# An antibody Fv against an SH3 domain-containing protein, mutation by mutation

Our target was an SH3 domain-containing protein from Ktedonobacterales.

Here is its sequence: MNRPQADPRRTCHVTKDYQASSPDPISVEAYESFAVSEKRSAWEDNPAWIWVWCTDQRGKSGWMPKNIIHMDADTKVGMTSSAYNAIELTVTVGQKLTIEHEESGWYWCYDQLGNHGWVPISHVLILS

And here is the starting Fv, numbered sequentially along VH and along VL: VH: QVQLQQSGPRLVRPSQTLSLTCAISGDSVKKTTAIWSWIRQSPSRGLEWLGRTLYIDSWVNKYAVSVESRITVNPDTSRNQFTLQLNSVTPEDTALYYCARIDQEDDKRGLFDYWGQGTLVTVSS VL: QSALTQPASVSGSPGQSITISCTGTSSDIGYGYYVHWYQQHPDKAPKVLLYEDSKRPSGVSSRFSGSKSGNTASLTISGLQAEDQADYHCQSYGSPDDYVFGGGTKLTVL

Computed backbone of the complex, before any changes:
């Protein structure tokens, strides 16, 4: 009946500016169907960090980590076991962020204004 | 090279159904990144988006609020086309009607990249 | 009524620069959605002129440029030429409808 204690959230500061690429990209709930395209990208040329171009039922598109997609190869329909939003943060050097989780070379972060979004791992430094 | 070829009647009487067809060549109506839309143009309203269909695991439609009670967009995979039906038309539905495609690419989101030639539809008694 | 506001007409002489505005609200352009521009010659379908605020497709002259600030996007045509005489439409994404257009601007080259 005891639950594992939650990991403390880490903080980081931005070491390199990043400009978000889309204001309202793909956003899906758990087990919501979306279309999976043939388009792939390896973030920073890392073959372990594969992102897939997908389109949701609102007609909005964006990059999703290959690692979280359950896909039917014949129909090219995908789903995820958890909600996913492709929104990125625009950040500037020295800005402080709270890291919630990591996926395929990016952190899902929370800024001091309450905004969430993806930031490249290579653009931040963890604070202890 | 994607081409959209429209067909349908030019004259419709009030209270009847306007029906137009958009035939697609050089692409598939079932392409998972494509969004297939109808848009109309009148001097008083300019360009007005009416509705679209897209395919994921089934056809997913959305229509403009102003016409949503009267409009249907129907894909036809076997003929590689999609149709517009607009019920209970009035003279205010007189317009030049276009079909158009969005192909959701990384850097072209929400862009109507290919348009049909247009069909002028007059609603008159 | 359209959700994006454009001037109904603008005019200029050959060689001049002109700017066409496209003003929306905080729920479309002001939210940060991209603006696209279409050029439409008489009896022709619209065709892509600029996309994602300022990007030019292959074959579109660098005389056409775009910008966006706050609720307003702008199309600028420099070195105006006779063949630029056309209708110009802006388009964005918005609520409650997915795709919203401006009312269109007729450009006359004097």

Every structure and binding outcome you will meet was predicted by computer, and none was measured in an assay.

## Round 1

We began with VH Leu54 to Ile, in CDR-H2, where the leucine only grazed the target's Asp56, Gln57 and Gly59. The variant came out behind in the prediction, so the starting Fv remained our working design. It could not be placed reliably on the target, leaving us no contacts to explain the loss.

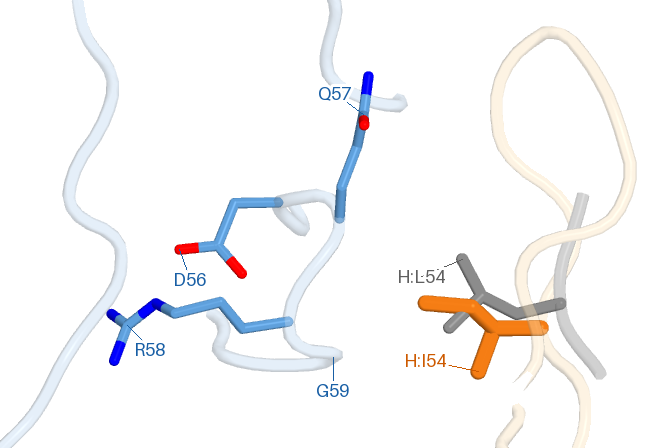
VH Leu54 to Ile beside target Asp56 through Gly59, with the old side chain gray, the new one orange and target residues blue. The close-ups each come from a single predicted structure, whose polar contacts are dashed; only those that persist from model to model count as bonds in the text.

## Round 2

Next came VH Gln104 to Thr, in CDR-H3. The glutamine lay against target Ser61 and hydrogen-bonded to the backbone of Gly59, while its own backbone bonded to target Trp53.

Predicted binding was far stronger, and the mutation was kept. Threonine preserved the Trp53 bond and nestled against target Thr55, hydrogen-bonding to it. Its short, hydroxyl-bearing side chain probably suited that strand better than the long amide. Elsewhere, VH Thr33 and Glu105 gained contacts around target Ser37, while VH Thr32 and Asp106 lost some packing.

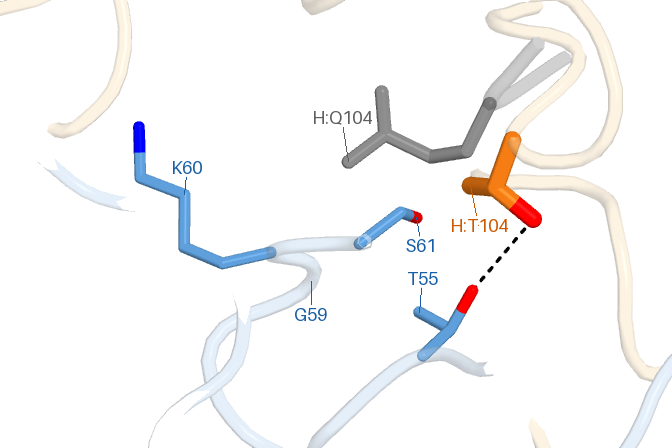
VH Gln104 to Thr, with target Thr55, Gly59, Lys60 and Ser61.

## Round 3

On this new background came VH Leu54 to Ile again, the leucine now brushing target Gln57 and Gly59. The mutation was predicted to impair binding and was dropped. Isoleucine skimmed the same residues plus Arg58, a difference too small to explain the result.

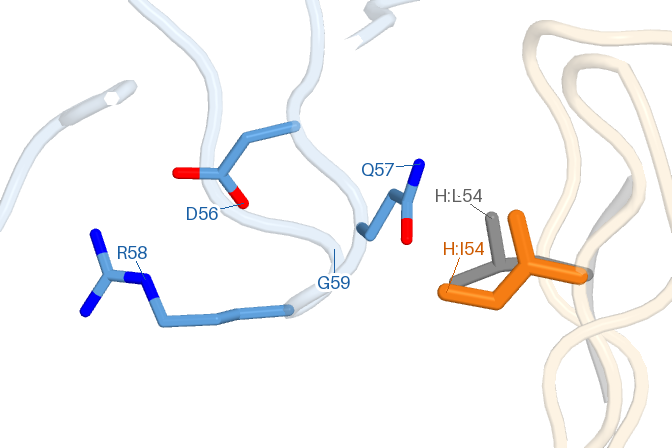
VH Leu54 to Ile, near target Asp56, Gln57, Arg58 and Gly59.

## Round 4

Now consider a pair: VH Thr32 to Ile and VH Asp107 to Met. The threonine just reached target Ala35, and the aspartate formed a salt bridge with target Lys39.

This variant fell far behind in the prediction and was set aside. No dependable binding arrangement emerged. Giving up the salt bridge may have hurt on this background, but we cannot separate the two mutations.

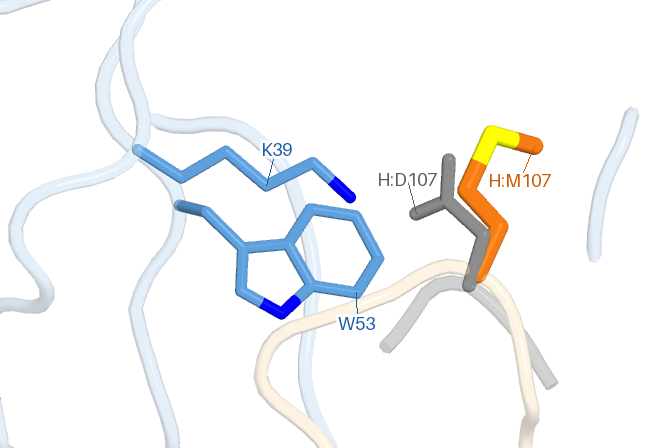
VH Asp107 to Met by target Lys39 and Trp53, with the variant laid onto the earlier design's pose.

## Round 5

This round combined VH Arg109 to His with VL Tyr93 to Asp. The arginine hydrogen-bonded to target Ser22 and leaned on both it and Trp53. The tyrosine rested against target Lys60.

Together they were predicted to stabilize the complex greatly, and both entered the working design. VL Asp93 formed a salt bridge with Lys60, while VH His109 only brushed Ser22. Giving that lysine an opposite charge is an appealing explanation, though neither mutation was tested alone.

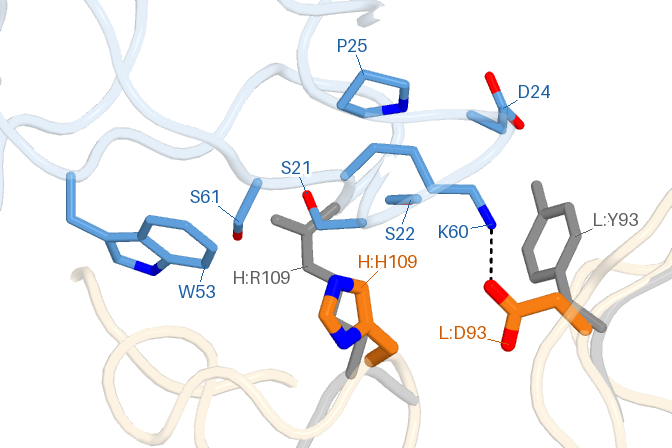
VH Arg109 to His and VL Tyr93 to Asp, with target residues including Ser22, Trp53 and Lys60.

## Round 6

Then we had VH Leu54 to Lys and VL Asp93 to Gln. The leucine sat loosely by target Asp56, Gln57 and Gly59, and the aspartate held the bridge to target Lys60.

Predicted binding was much weaker, so neither stayed. The complex had no trustworthy geometry. Neutral glutamine cannot form a salt bridge, which plausibly mattered, but the added lysine could also have contributed.

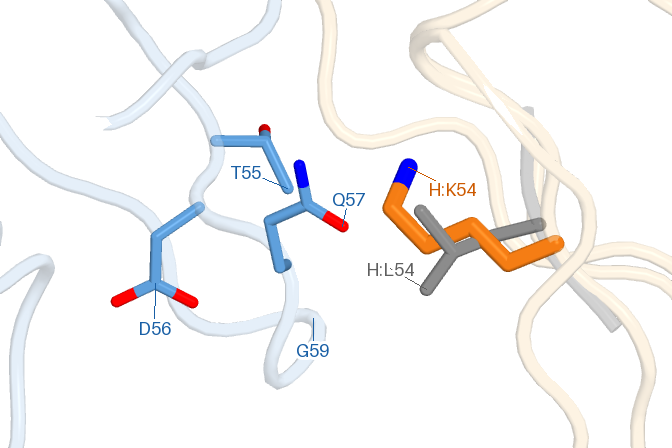
VH Leu54 to Lys, with target Thr55, Asp56, Gln57 and Gly59.

## Round 7

What about VH Leu54 to Lys with VL Tyr31 to Trp? The leucine had those same faint contacts, and the tyrosine lay against target Pro23.

The pair was predicted to destabilize the complex severely and was discarded, again without a reliable structure. Two large losses sharing VH Lys54 cast suspicion on that charge, although the bulkier tryptophan may have fitted poorly too.

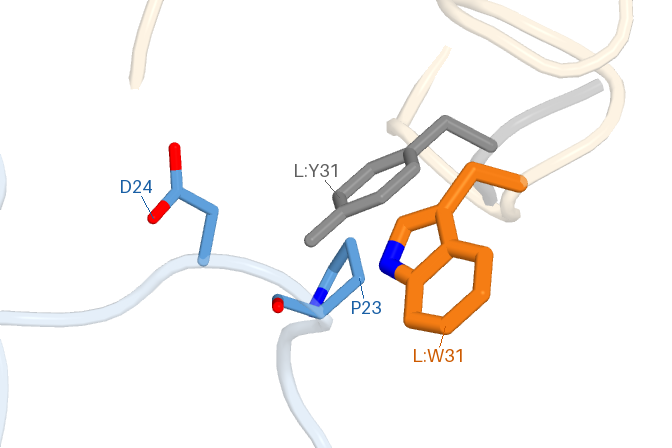
VL Tyr31 to Trp by target Pro23 and Asp24, with the variant laid onto the earlier design's pose.

## Round 8

VH Leu54 to Ile returned, with the leucine still at the fringe of target Asp56, Gln57 and Gly59. Predicted binding was essentially unchanged, and leucine stayed. Isoleucine made glancing contact with target Gln57, Arg58 and Gly59, as in round 3, so the contacts do not tell us why it was tolerated here.

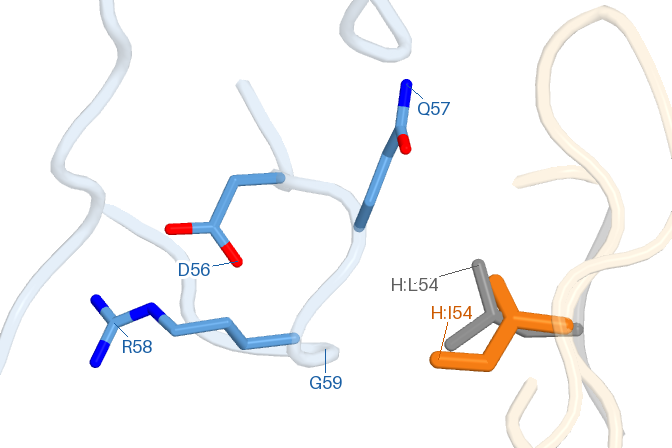
VH Leu54 to Ile, alongside target Asp56 through Gly59.

## Round 9

Here the mutations were VH Leu54 to Gly and VH Asp57 to Gly. Beside the leucine's light contacts, the aspartate hydrogen-bonded to target Ser33 and sat against Val77.

The prediction put this variant far behind, and the working design stood. VH Gly54 made no lasting contact, and VH Gly57 scarcely reached Val77. Beyond the missing hydrogen bond, two glycines may have made CDR-H2 too flexible.

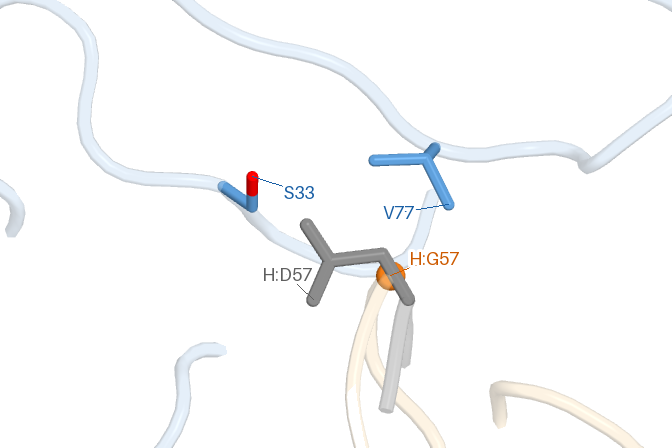
VH Asp57 to Gly, with target Ser33 and Val77.

## Round 10

Next were VH Arg52 to Glu and VL Tyr34 to Leu. Both original residues hydrogen-bonded to the target's backbone, the arginine at Gln57 and the tyrosine at Ser21.

Binding was predicted to be far weaker, and neither mutation was retained. Both bonds vanished: VH Glu52 merely grazed target Arg58, and VL Leu34 found no consistent partner. VH His109 gained packing against target Trp53, apparently too little to compensate.

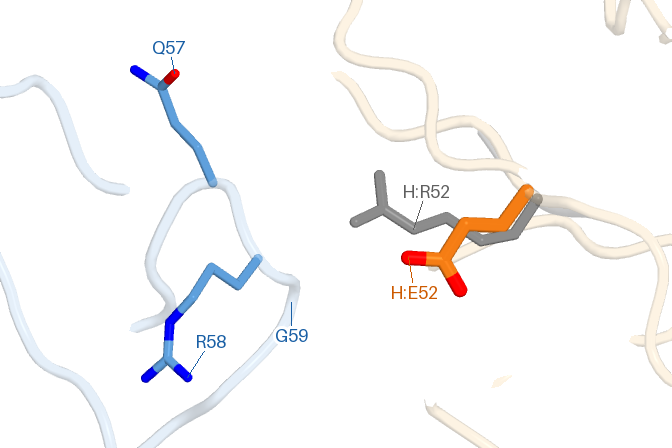
VH Arg52 to Glu, with target Gln57, Arg58 and Gly59.

## Round 11

Now take VH Asp57 to Glu with VH Thr104 to Ala. The aspartate engaged target Ser33 and Val77, while the threonine bonded to target Thr55 and, through its own backbone, Trp53.

The pair was predicted to impair binding and was not kept. Glutamate reproduced the aspartate's contacts. Alanine kept the backbone bond and still touched Thr55, but lost the hydrogen bond to it. That points toward the missing hydroxyl, without excluding a cost from the longer glutamate.

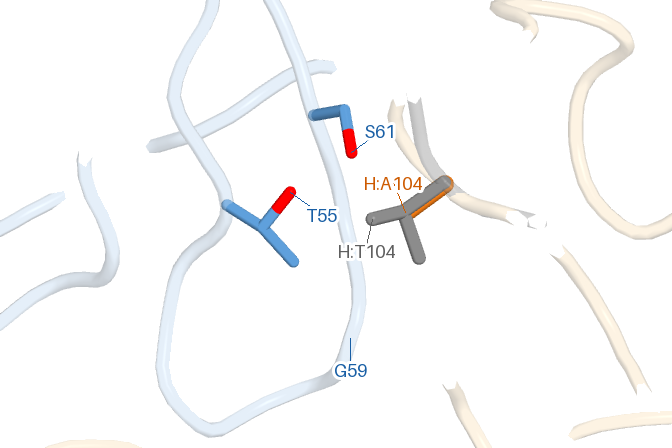
VH Thr104 to Ala, with target Thr55, Gly59 and Ser61.

## Round 12

VH Thr32 to Ile and VH Asp107 to Met came around again. The threonine still grazed target Ala35, and the aspartate bridged to target Lys39 while also resting on Trp53.

This time the pair came out ahead in the prediction and joined the working design. VH Ile32 fitted against target Ala35, Lys76 and Val77, and VH Met107 lay along target Lys39, Trp53 and Trp63. VH Ile56 and His109 also gained packing, while VH Val60 lost a contact and VH Glu105 a backbone hydrogen bond.

Nonpolar packing seems to have outweighed the salt bridge. Why not in round 4? The backgrounds differed only by the round 5 mutations, which perhaps made room near Trp53 or anchored the complex at Lys60.

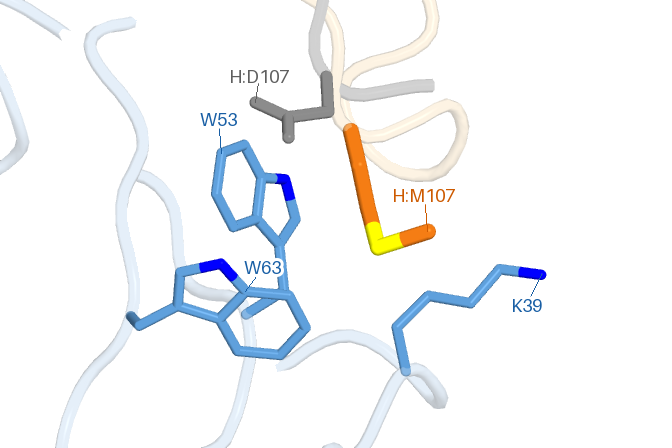
VH Asp107 to Met, with target Lys39, Trp53 and Trp63.

## Round 13

We moved to VH Thr33 to Arg and VL Gly32 to Ser. The threonine sat against target Ser37, and the glycine brushed target Pro23.

Predicted binding was weaker, so both were dropped. The arginine reached target Ala35 and hydrogen-bonded to the backbone of Thr75, while the serine skimmed target Pro23 and Asp24. Other contacts appeared too, but notice that VH Ile32 lost its packing against target Ala35, Lys76 and Val77. The long arginine may have displaced it.

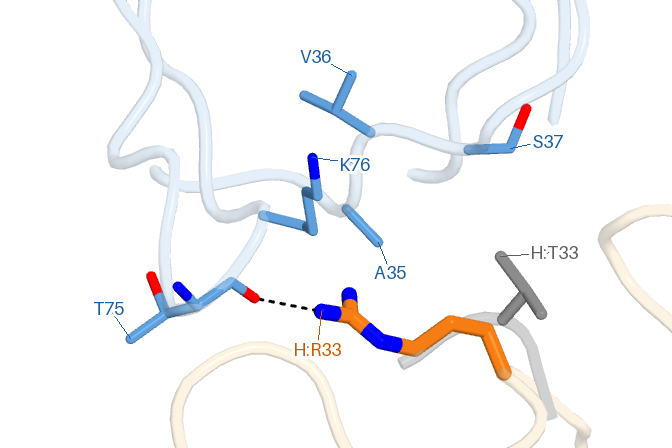
VH Thr33 to Arg, with target Ala35, Val36, Ser37, Thr75 and Lys76.

## Round 14

Back in CDR-H3 came VH Glu105 to His and VH His109 to Asn. The glutamate lay against target Ser37 and Lys39 and bonded to the backbone of Glu38. The histidine rested on target Trp53.

These mutations were predicted to impair binding sharply and were left out. VH His105 only skirted target Ser41, Ala42 and Asp45, while VH Asn109 hydrogen-bonded to target Lys39. VH Ile32, Arg52 and Thr104 all lost contacts as well, suggesting that the whole Fv had shifted.

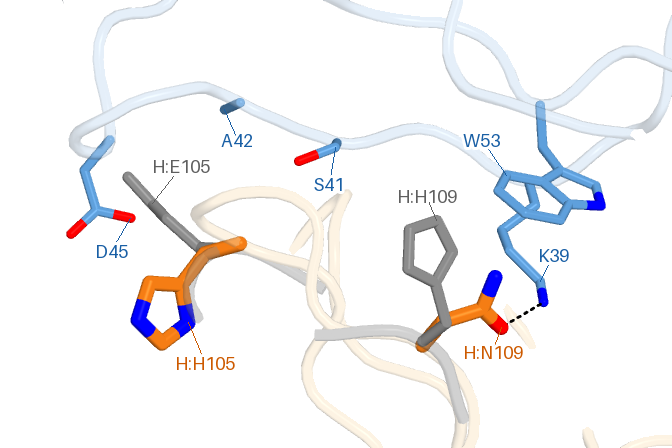
VH Glu105 to His and VH His109 to Asn by target Lys39, Ser41, Ala42, Asp45 and Trp53, with the old binder laid onto the new pose.

## Round 15

This round paired VH Ile56 to Tyr with VH His109 to Ile. Ile56 nestled among target Ser33, Phe34, Ala35, Asp56, Gln57 and Val77, and the histidine met target Trp53.

The variant landed far behind in the prediction and went no further. Its placement was too uncertain to interpret. Tyrosine may have been too large for that snug site, though losing the histidine ring could also have counted.

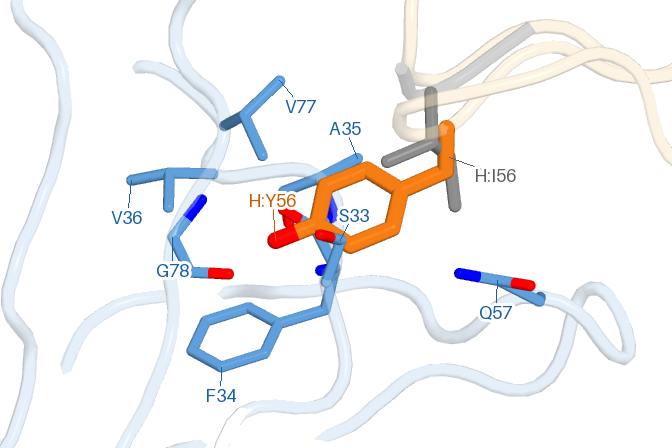
VH Ile56 to Tyr by target residues including Ser33, Phe34, Ala35, Gln57 and Val77, with the variant laid onto the earlier design's pose.

## Round 16

Then came VH Asp57 to Tyr and VH Glu105 to Gln. The aspartate contacted target Ser33 and Val77, and the glutamate target Ser37 through Lys39.

The pair was predicted to destabilize the complex, so both acids stayed. Tyrosine still met Val77 and glutamine still met Lys39, but the hydrogen bonds to target Ser33 and Glu38 were gone, and VH Ile56 slipped off Val77. Those losses probably contributed.

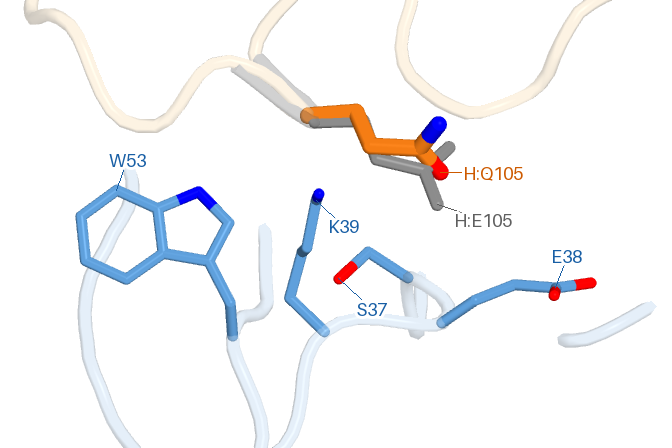
VH Glu105 to Gln, with target Ser37, Glu38, Lys39 and Trp53.

## Round 17

In CDR-L1 we had VL Tyr33 to Phe and VL Tyr34 to Phe. Tyr33 lay against target Pro23 and Asp24, hydrogen-bonding to the latter, and Tyr34 bonded to the backbone of target Ser21.

The prediction came out about level, and the tyrosines remained. Both hydrogen bonds disappeared, but VL Phe33 kept its packing, VL Phe34 settled against Ser21, and VH Val60 regained contact with target Gln57. The rings may therefore have mattered more than their hydroxyls.

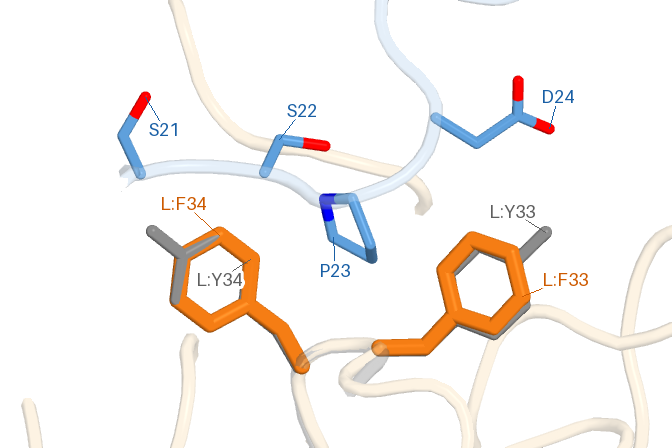
VL Tyr33 to Phe and VL Tyr34 to Phe, with target Ser21 through Asp24.

## What the predictions favored

The best design overall was the one from round 12: VH: QVQLQQSGPRLVRPSQTLSLTCAISGDSVKKITAIWSWIRQSPSRGLEWLGRTLYIDSWVNKYAVSVESRITVNPDTSRNQFTLQLNSVTPEDTALYYCARIDTEDMKHGLFDYWGQGTLVTVSS VL: QSALTQPASVSGSPGQSITISCTGTSSDIGYGYYVHWYQQHPDKAPKVLLYEDSKRPSGVSSRFSGSKSGNTASLTISGLQAEDQADYHCQSDGSPDDYVFGGGTKLTVL

It carried VH Thr32 to Ile, Gln104 to Thr, Asp107 to Met and Arg109 to His, plus VL Tyr93 to Asp. Its predicted binding was far stronger than that of the starting Fv, and its interface was modelled with confidence.

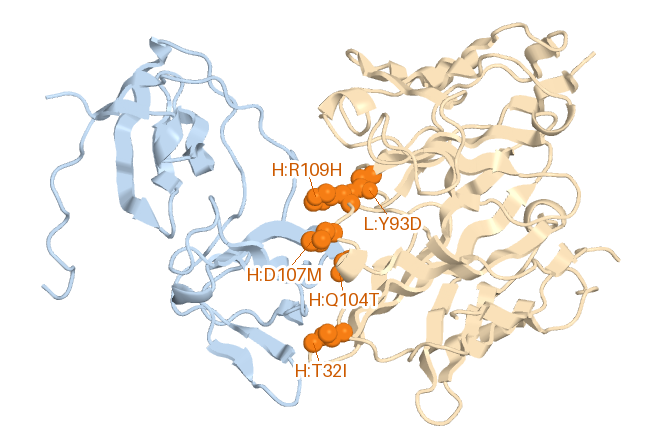
The whole final complex, with the target pale blue, the binder pale orange and side chains that differ from the start as orange spheres.

So what did this target want? At the center, the predictions favored a short hydrogen-bonding residue at VH 104, facing target Thr55. They favored an acid at VL 93, opposite target Lys60, together with histidine at VH 109. With that pair in place, they preferred nonpolar side chains at VH 32, against target Ala35 and Val77, and at VH 107, against target Trp53 and Trp63.

Around those positions, they favored keeping the compact, nonpolar VH Ile56 and the hydrogen bonds of VH Arg52, Asp57 and Glu105. At VL 33 and 34, either tyrosine or phenylalanine served against the target's Ser21 to Asp24 loop.

The cautions came mostly from paired mutations, so hold them loosely. The predictions argued against lysine at VH 54, glycines at VH 54 and 57, charge reversal at VH 52, bulky residues at VH 33 or 56, and removing the acids at VH 57, VH 105 or VL 93.